Client: The target is an M48 family metallopeptidase from Gammaproteobacteria: MSDWYKQKAFEVFSKRLDQLLSTAPWIKECPSINLRAMRSRWGSCAVNGKITLNTHLIKAPIACIDYVILHELCHHFEHNHSDKFYRLLNQVSPNWKQVKQYLDKAANLYLMT

The starting binder is this nanobody: QVQLQESGGGLVQAGGSLRLSCAASGNIFRIIEMGWYRQAPGKEREFVAGIFSLGRADYADSVKGRFTISRDNAKNTVYLQMNSLKPEDTAVYYCAVHAWTLEDPGRLEKYWGQGTQVTVSS

Computed backbone of the complex, before any changes:
Amino acid sequence: MSDWYKQKAFEVFSKRLDQLLSTAPWIKECPSINLRAMRSRWGSCAVNGKITLNTHLIKAPIACIDYVILHELCHHFEHNHSDKFYRLLNQVSPNWKQVKQYLDKAANLYLMT
Amino acid sequence: QVQLQESGGGLVQAGGSLRLSCAASGNIFRIIEMGWYRQAPGKEREFVAGIFSLGRADYADSVKGRFTISRDNAKNTVYLQMNSLKPEDTAVYYCAVHAWTLEDPGRLEKYWGQGTQVTVSS
């Protein structure tokens, strides 16, 4: 990942997080967040609540960036991919299935570089 | 480095009011959330109130209706108006922020103040 992409990811993701946290009332305390280049996933949420976002996500449309952020924030409500998790995800990101399908198809193109 | 300076603590009678303030400084790129925590002797530090940059505020159940958090984004300053104070509110109150810094742009981390004592006499 070039320094330009890392710097751009920092600028964009910090702004999207600032806006999306305002719509996430289950988040009372802002999580710790790490931006990293990763090869196999767009984001993760550790058991302790720390979120990692893939800097390669900067290559995707804003809707995809928002989806990944919201997905990881939902893990603060429900760590497992339970019915409760998906109920919340549907509520905050109603088009998530289409966005996920796009990201799954894009993974080989964006994550292997 | 982020530095937080709390002020406004002190001794007050039960039923009284205090206003805490906390100014953030340093190599700050963006502050996402500012908040207050408290720790009474022998107890764990607990969340009191937090406020996001767009104004959404969250409170611990024990302080709802009595405490109000606000922030001045231009001054990187957060305030806690504490009304109807009880002896149970006696604690060291810590300011905390979650911020992106220029030294470590890949990390959104939590930074703590040194704390200010609030003592509520009965």

Consultant: All structures and binding outcomes here are computed predictions, not measurements.

Client: Numbering sequentially along each chain, the first candidate has R56→Y, W100→H and E109→A. Binder R56 hydrogen-bonds to the target backbone at L21, A24 and I27. W100 rests against target F10, S14, I33 and L35, while E109 grazes target S32 and K50. This candidate and the starting design bind about equally: true or false?

Consultant: False; it is predicted to bind far worse, with no reliable placement on the target. Losing the R56 or W100 contacts probably matters most, but the swaps can't be separated. The starting design remains the baseline.

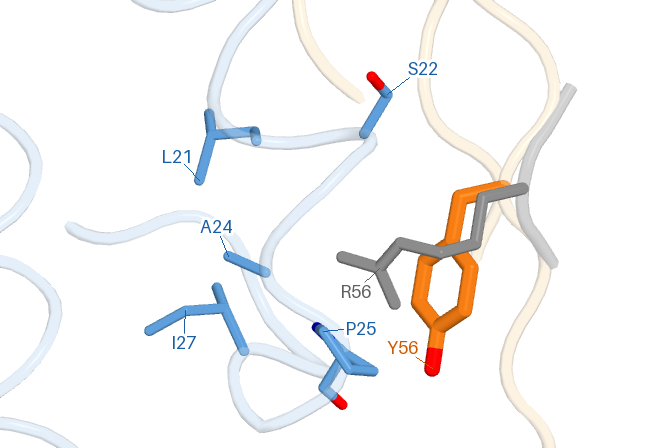
R56→Y overlaid on the baseline pose, with the old side chain gray, the new one orange, and target L21, S22, A24, P25 and I27 blue. Only one of the repeated predictions is pictured each time, with dashes for its possible hydrogen bonds; the description keeps to bonds found in a majority of the models.

Client: Binder I32 touches target D18 and C30. Would I32→L with W100→N strengthen the grip?

Consultant: No, the predicted grip is much weaker. L32 meets target L17 and C30, while N100 reaches only target F10. Asparagine is probably too small and polar to replace tryptophan on that largely hydrophobic patch, though L32 may contribute.

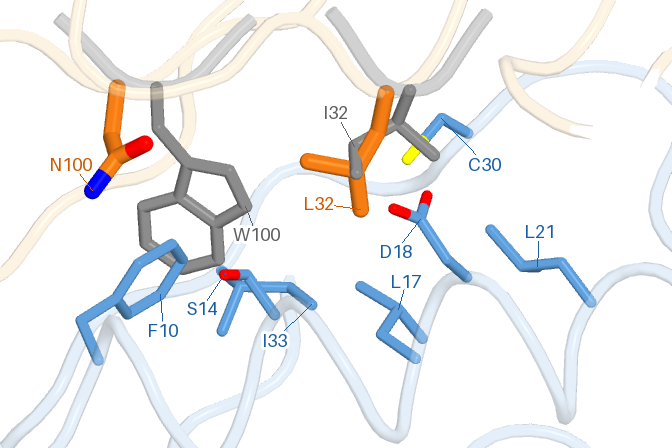
I32→L and W100→N beside target F10, S14, L17, D18, C30 and I33.

Client: Binder K110 forms a salt bridge with target E29. What's the likely effect of K110→H?

Consultant: A large predicted loss in binding, with no dependable pose. Histidine is shorter and mostly uncharged, so it probably can't sustain the bridge.

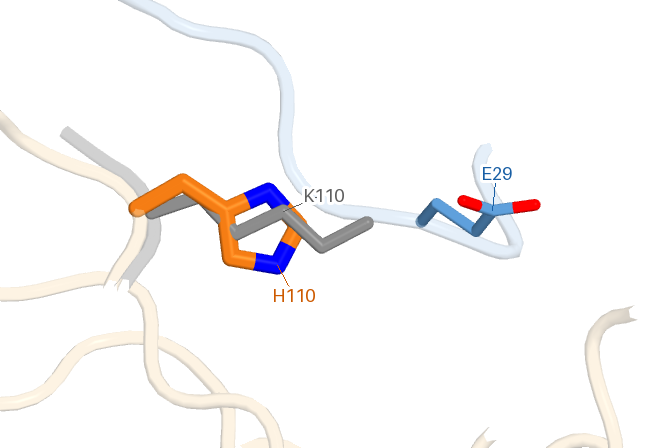
K110→H overlaid on the baseline pose near target E29.

Client: Binder T101 just brushes target F10, and D104 has no lasting contact. Is complex formation favoured or disfavoured by T101→I with D104→K?

Consultant: Favoured, the predictions say, so this becomes the baseline. I101 still only brushes F10 and K104 makes no consistent contact, so the contacts don't explain the gain.

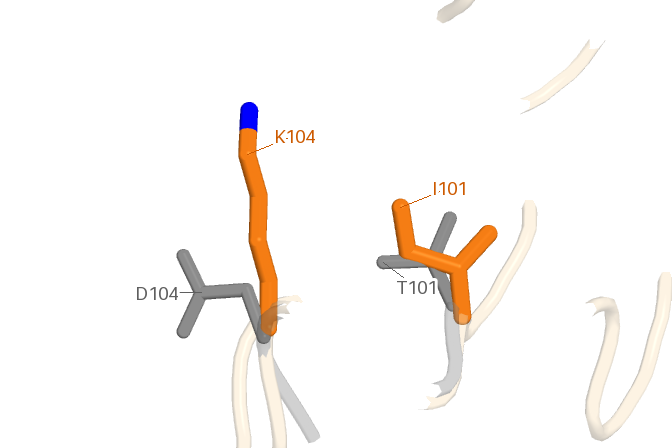
T101→I and D104→K, with no target residue close enough to draw.

Client: Following I32→G, which removes the side chain lying against target D18 and C30, how does the binder compare with the baseline?

Consultant: It is predicted to bind far worse. G32 holds no stable contact, and binder Y37 and F47 lose their packing against target E29. Glycine probably leaves a cavity and loosens the CDR1 loop.

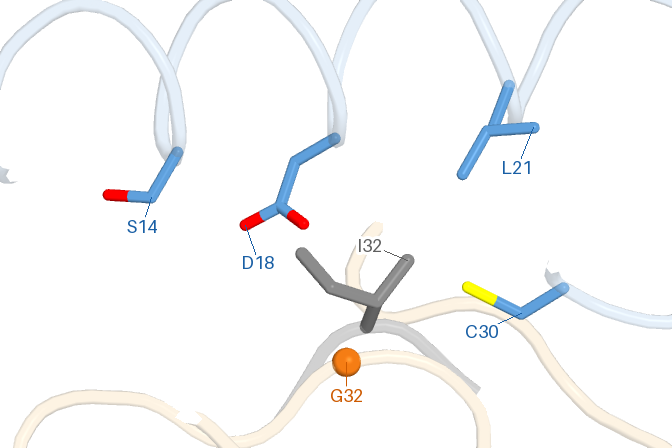
I32→G beside target S14, D18, L21 and C30.

Client: Next come F29→L, R56→S and L108→I. Binder F29 touches target F10 and E11, and R56's backbone bonds now include target S22. L108 nestles against target C30 and I33, pairing backbones with I33. Might this candidate bind more poorly?

Consultant: Yes, much poorer binding is expected, and no clear pose emerges. Serine probably can't span arginine's hydrogen bonds, though either other swap could also hurt.

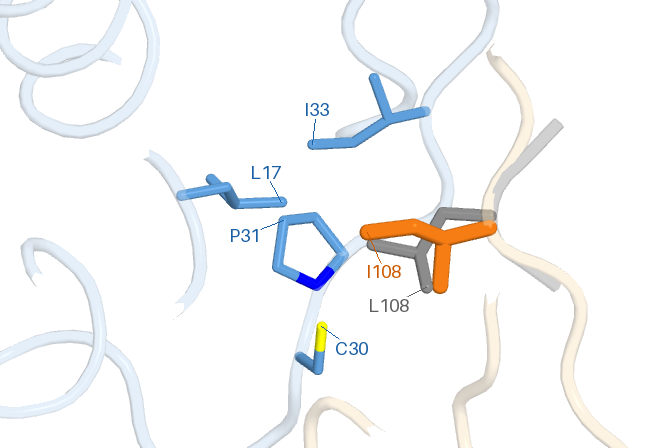
L108→I overlaid on the baseline pose near target L17, C30, P31 and I33.

Client: Binder H98 touches target C30 and hydrogen-bonds to its backbone. The H98→L candidate and the baseline bind about equally: true or false?

Consultant: False; modelled binding is far worse, and the placement is uncertain. Leucine may leave the target's backbone there without a polar neighbour.

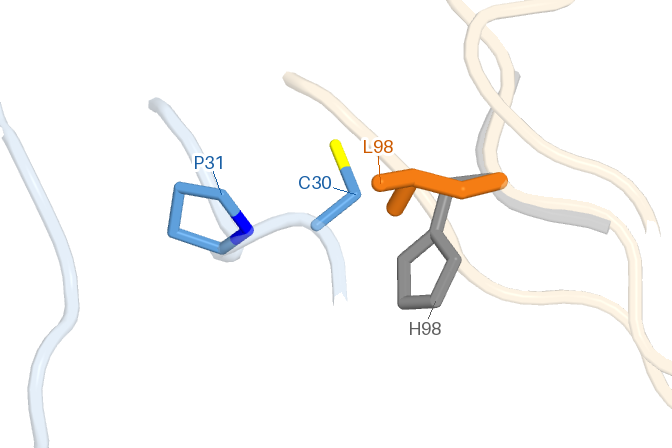
H98→L overlaid on the baseline pose near target C30 and P31.

Client: Binder F52 covers target L21 and C30, and L108 covers target C30 and I33. Would F52→D with L108→D strengthen the grip?

Consultant: No, the computed grip weakens sharply, with no trustworthy pose. Both swaps bring charge to hydrophobic surfaces, where shedding its water is probably costly.

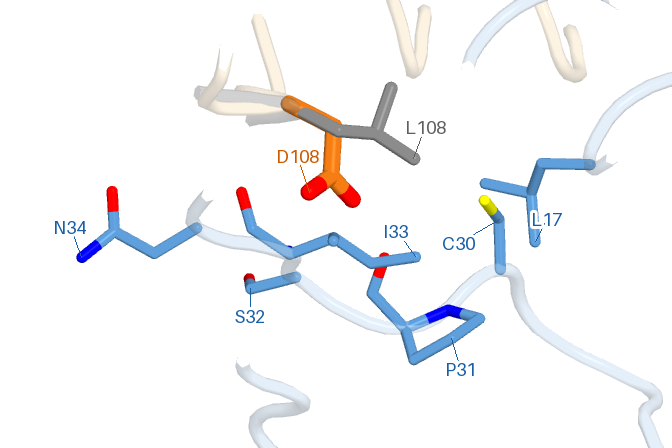
L108→D overlaid on the baseline pose near target L17 and C30 through N34.

Client: Binder L54 leans on target S22. What's the likely effect of L54→Y with L108→V, at the contact with target C30 and I33?

Consultant: A large predicted loss, without a convincing placement. Valine may be too short or tyrosine too bulky; neither is tested alone.

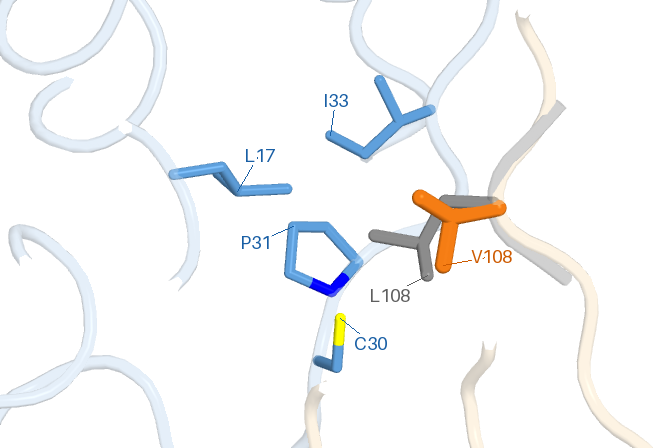
L108→V beside target L17, C30, P31 and I33.

Client: F29→K replaces the ring against target F10 and E11, and R56→Y replaces the arginine holding the target's backbone. Is complex formation favoured or disfavoured?

Consultant: Strongly disfavoured in the prediction, with the pose unresolved. Lysine may suit F10 poorly, and tyrosine probably can't reproduce arginine's spread of hydrogen bonds.

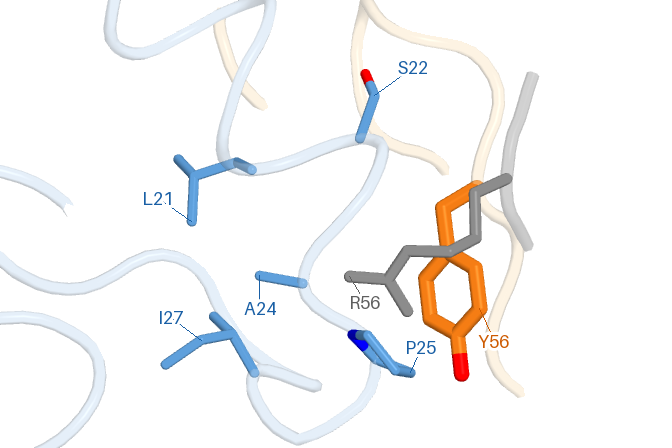
R56→Y overlaid on the baseline pose near target L21, S22, A24, P25 and I27.

Client: Binder S53 hydrogen-bonds to target D18, while F52 and L108 both touch target C30. Following F52→W, S53→H and L108→Y, how does binding compare with the baseline?

Consultant: It is predicted to be far worse, with no reliable arrangement. Every swap adds bulk, so crowding is a plausible cause.

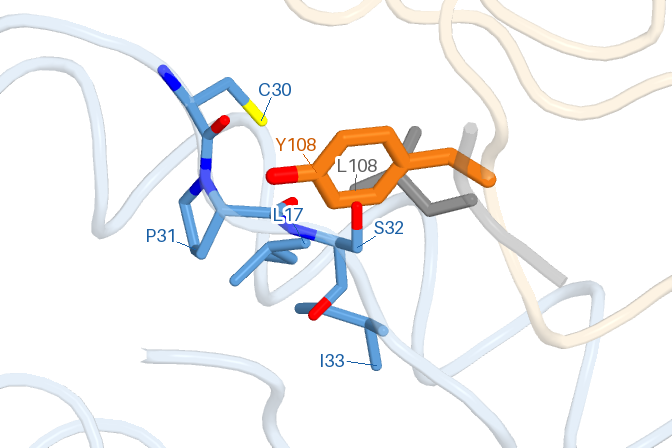
L108→Y overlaid on the baseline pose near target L17 and C30 through I33.

Client: Binder D58 only skims target I27 and K28. Might D58→Y bind more poorly?

Consultant: No; it is predicted to bind better, and becomes the baseline. Y58 lies against target K28 and E29 and hydrogen-bonds to K28's backbone. Binder I32 and F52 gain contacts, though E33 and Y37 lose packing against target E29. Added reach and less negative charge near E29 may both help.

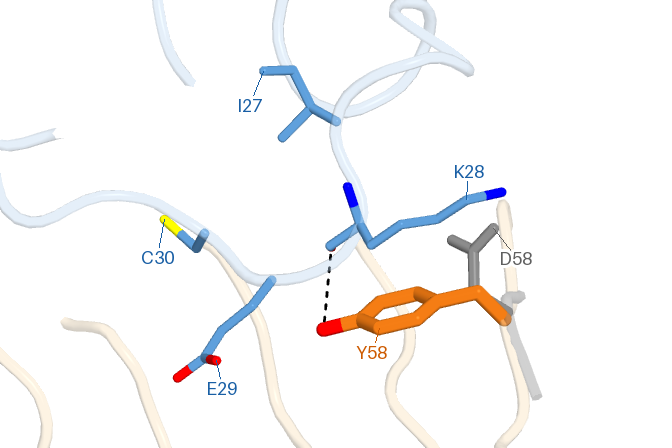
D58→Y beside target I27, K28, E29 and C30.

Client: Now E33→R, Y58→N and H98→N. Binder E33 and H98 each touch target C30 and bond to its backbone, while Y58 holds target K28 and E29. Binding stays about equal: true or false?

Consultant: False; predicted binding improves, making this the baseline. R33 forms a salt bridge with target E29, bonds to target K28's backbone and touches C30. N58 still touches K28 and N98 still touches C30, both without the earlier hydrogen bonds. Reversing a charge beside E29 is a plausible reason, but no swap is isolated.

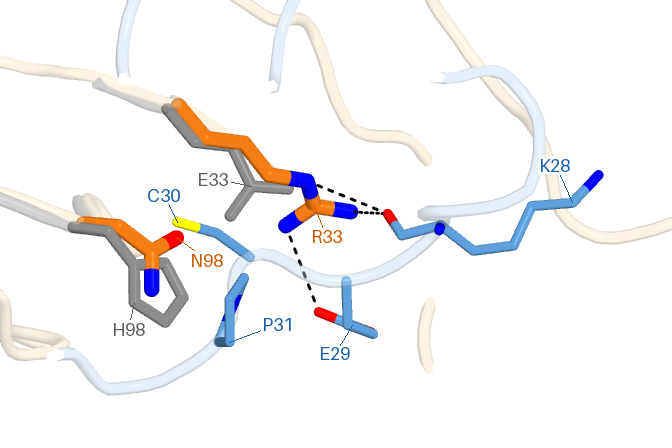
E33→R and H98→N beside target K28, E29, C30 and P31.

Client: Binder I32 now touches target D18, L21 and C30. R56 keeps its backbone bonds and touches target S22 and P25, and L108 still meets target C30 and I33. Would I32→F, R56→I and L108→M strengthen the grip?

Consultant: No, the modelled grip weakens. F32 spreads over target S14, L17, D18 and L21, and M108 keeps leucine's contacts, adding a bond from its backbone to target N34. But I56 merely touches S22, and binder R33 loses its salt bridge. The lost polar contacts probably outweigh the additions.

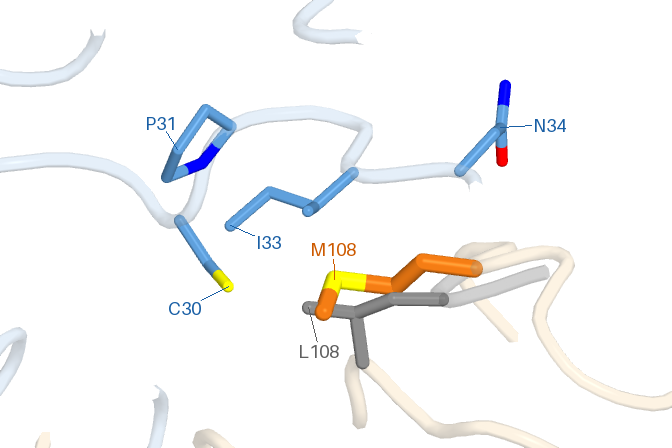
L108→M beside target C30, P31, I33 and N34.

Client: Binder G106 pairs backbones with target L35. What's the likely effect of G106→M?

Consultant: No real change in predicted binding, so the baseline stays. M106 keeps the bond and adds packing against L35, while binder R56 and W100 each lose some. The backbone may matter more here than the side chain.

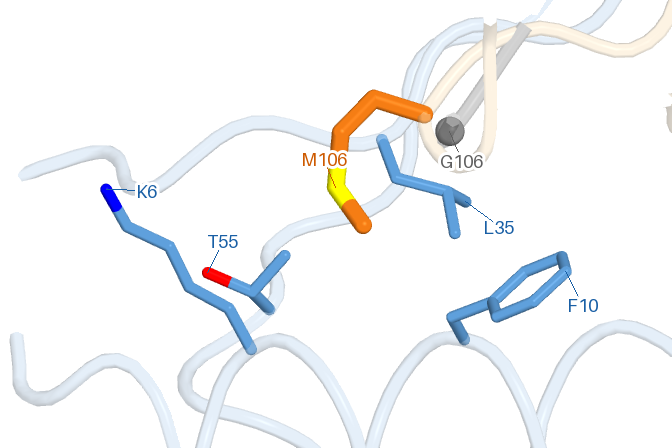
G106→M beside target K6, F10, L35 and T55.

Client: Binder N58 rests against target K28. Is complex formation favoured or disfavoured by N58→H?

Consultant: Neither; predicted binding is similar, and N58 stays. H58 touches K28 and restores the hydrogen bond to its backbone, suggesting that bond adds little in this setting.

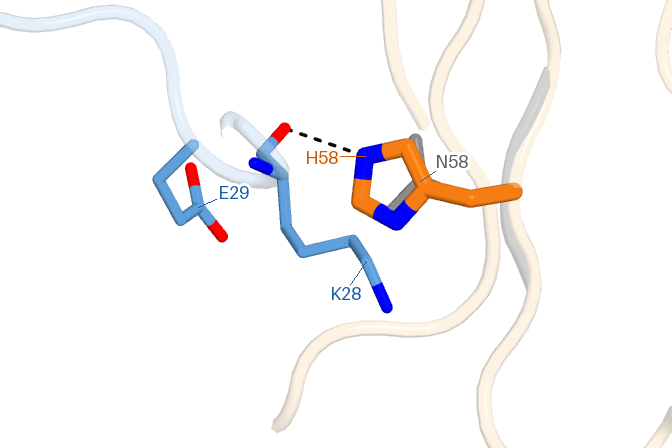
N58→H beside target K28 and E29.

Client: Which design comes out best overall?

Consultant: The one carrying E33→R, D58→N, H98→N, T101→I and D104→K. It has a confidently modelled interface and is predicted to bind far better than the start: QVQLQESGGGLVQAGGSLRLSCAASGNIFRIIRMGWYRQAPGKEREFVAGIFSLGRANYADSVKGRFTISRDNAKNTVYLQMNSLKPEDTAVYYCAVNAWILEKPGRLEKYWGQGTQVTVSS

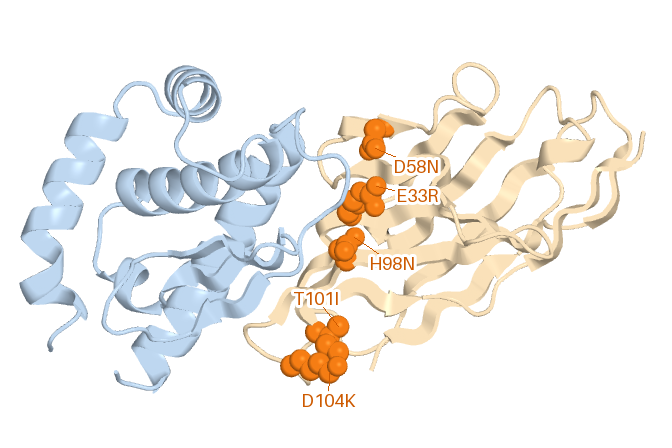
The final complex, with the target pale blue, the binder pale orange and side chains differing from the start as orange spheres.

Client: What does this target want from a binder?

Consultant: The predictions favour a large aromatic, W100, on the target's F10, L17, I33 and L35 patch, with hydrophobic I32, F52 and L108 around target L21, C30 and I33. Binder positions 106 and 108 pair backbones with the target's strand, and R56 donates hydrogen bonds where the target's helix ends. Support for W100, F52, L108 and R56 comes from combined swaps, so it is less direct.

Near target E29, the predictions favour long positive side chains, K110 and probably R33, with an uncharged residue at binder position 58 and a polar one at 98. They argue against glycine at 32, leucine at 98 and histidine at 110 and, more tentatively, against replacing R56 or putting charge or extra bulk at 52 and 108.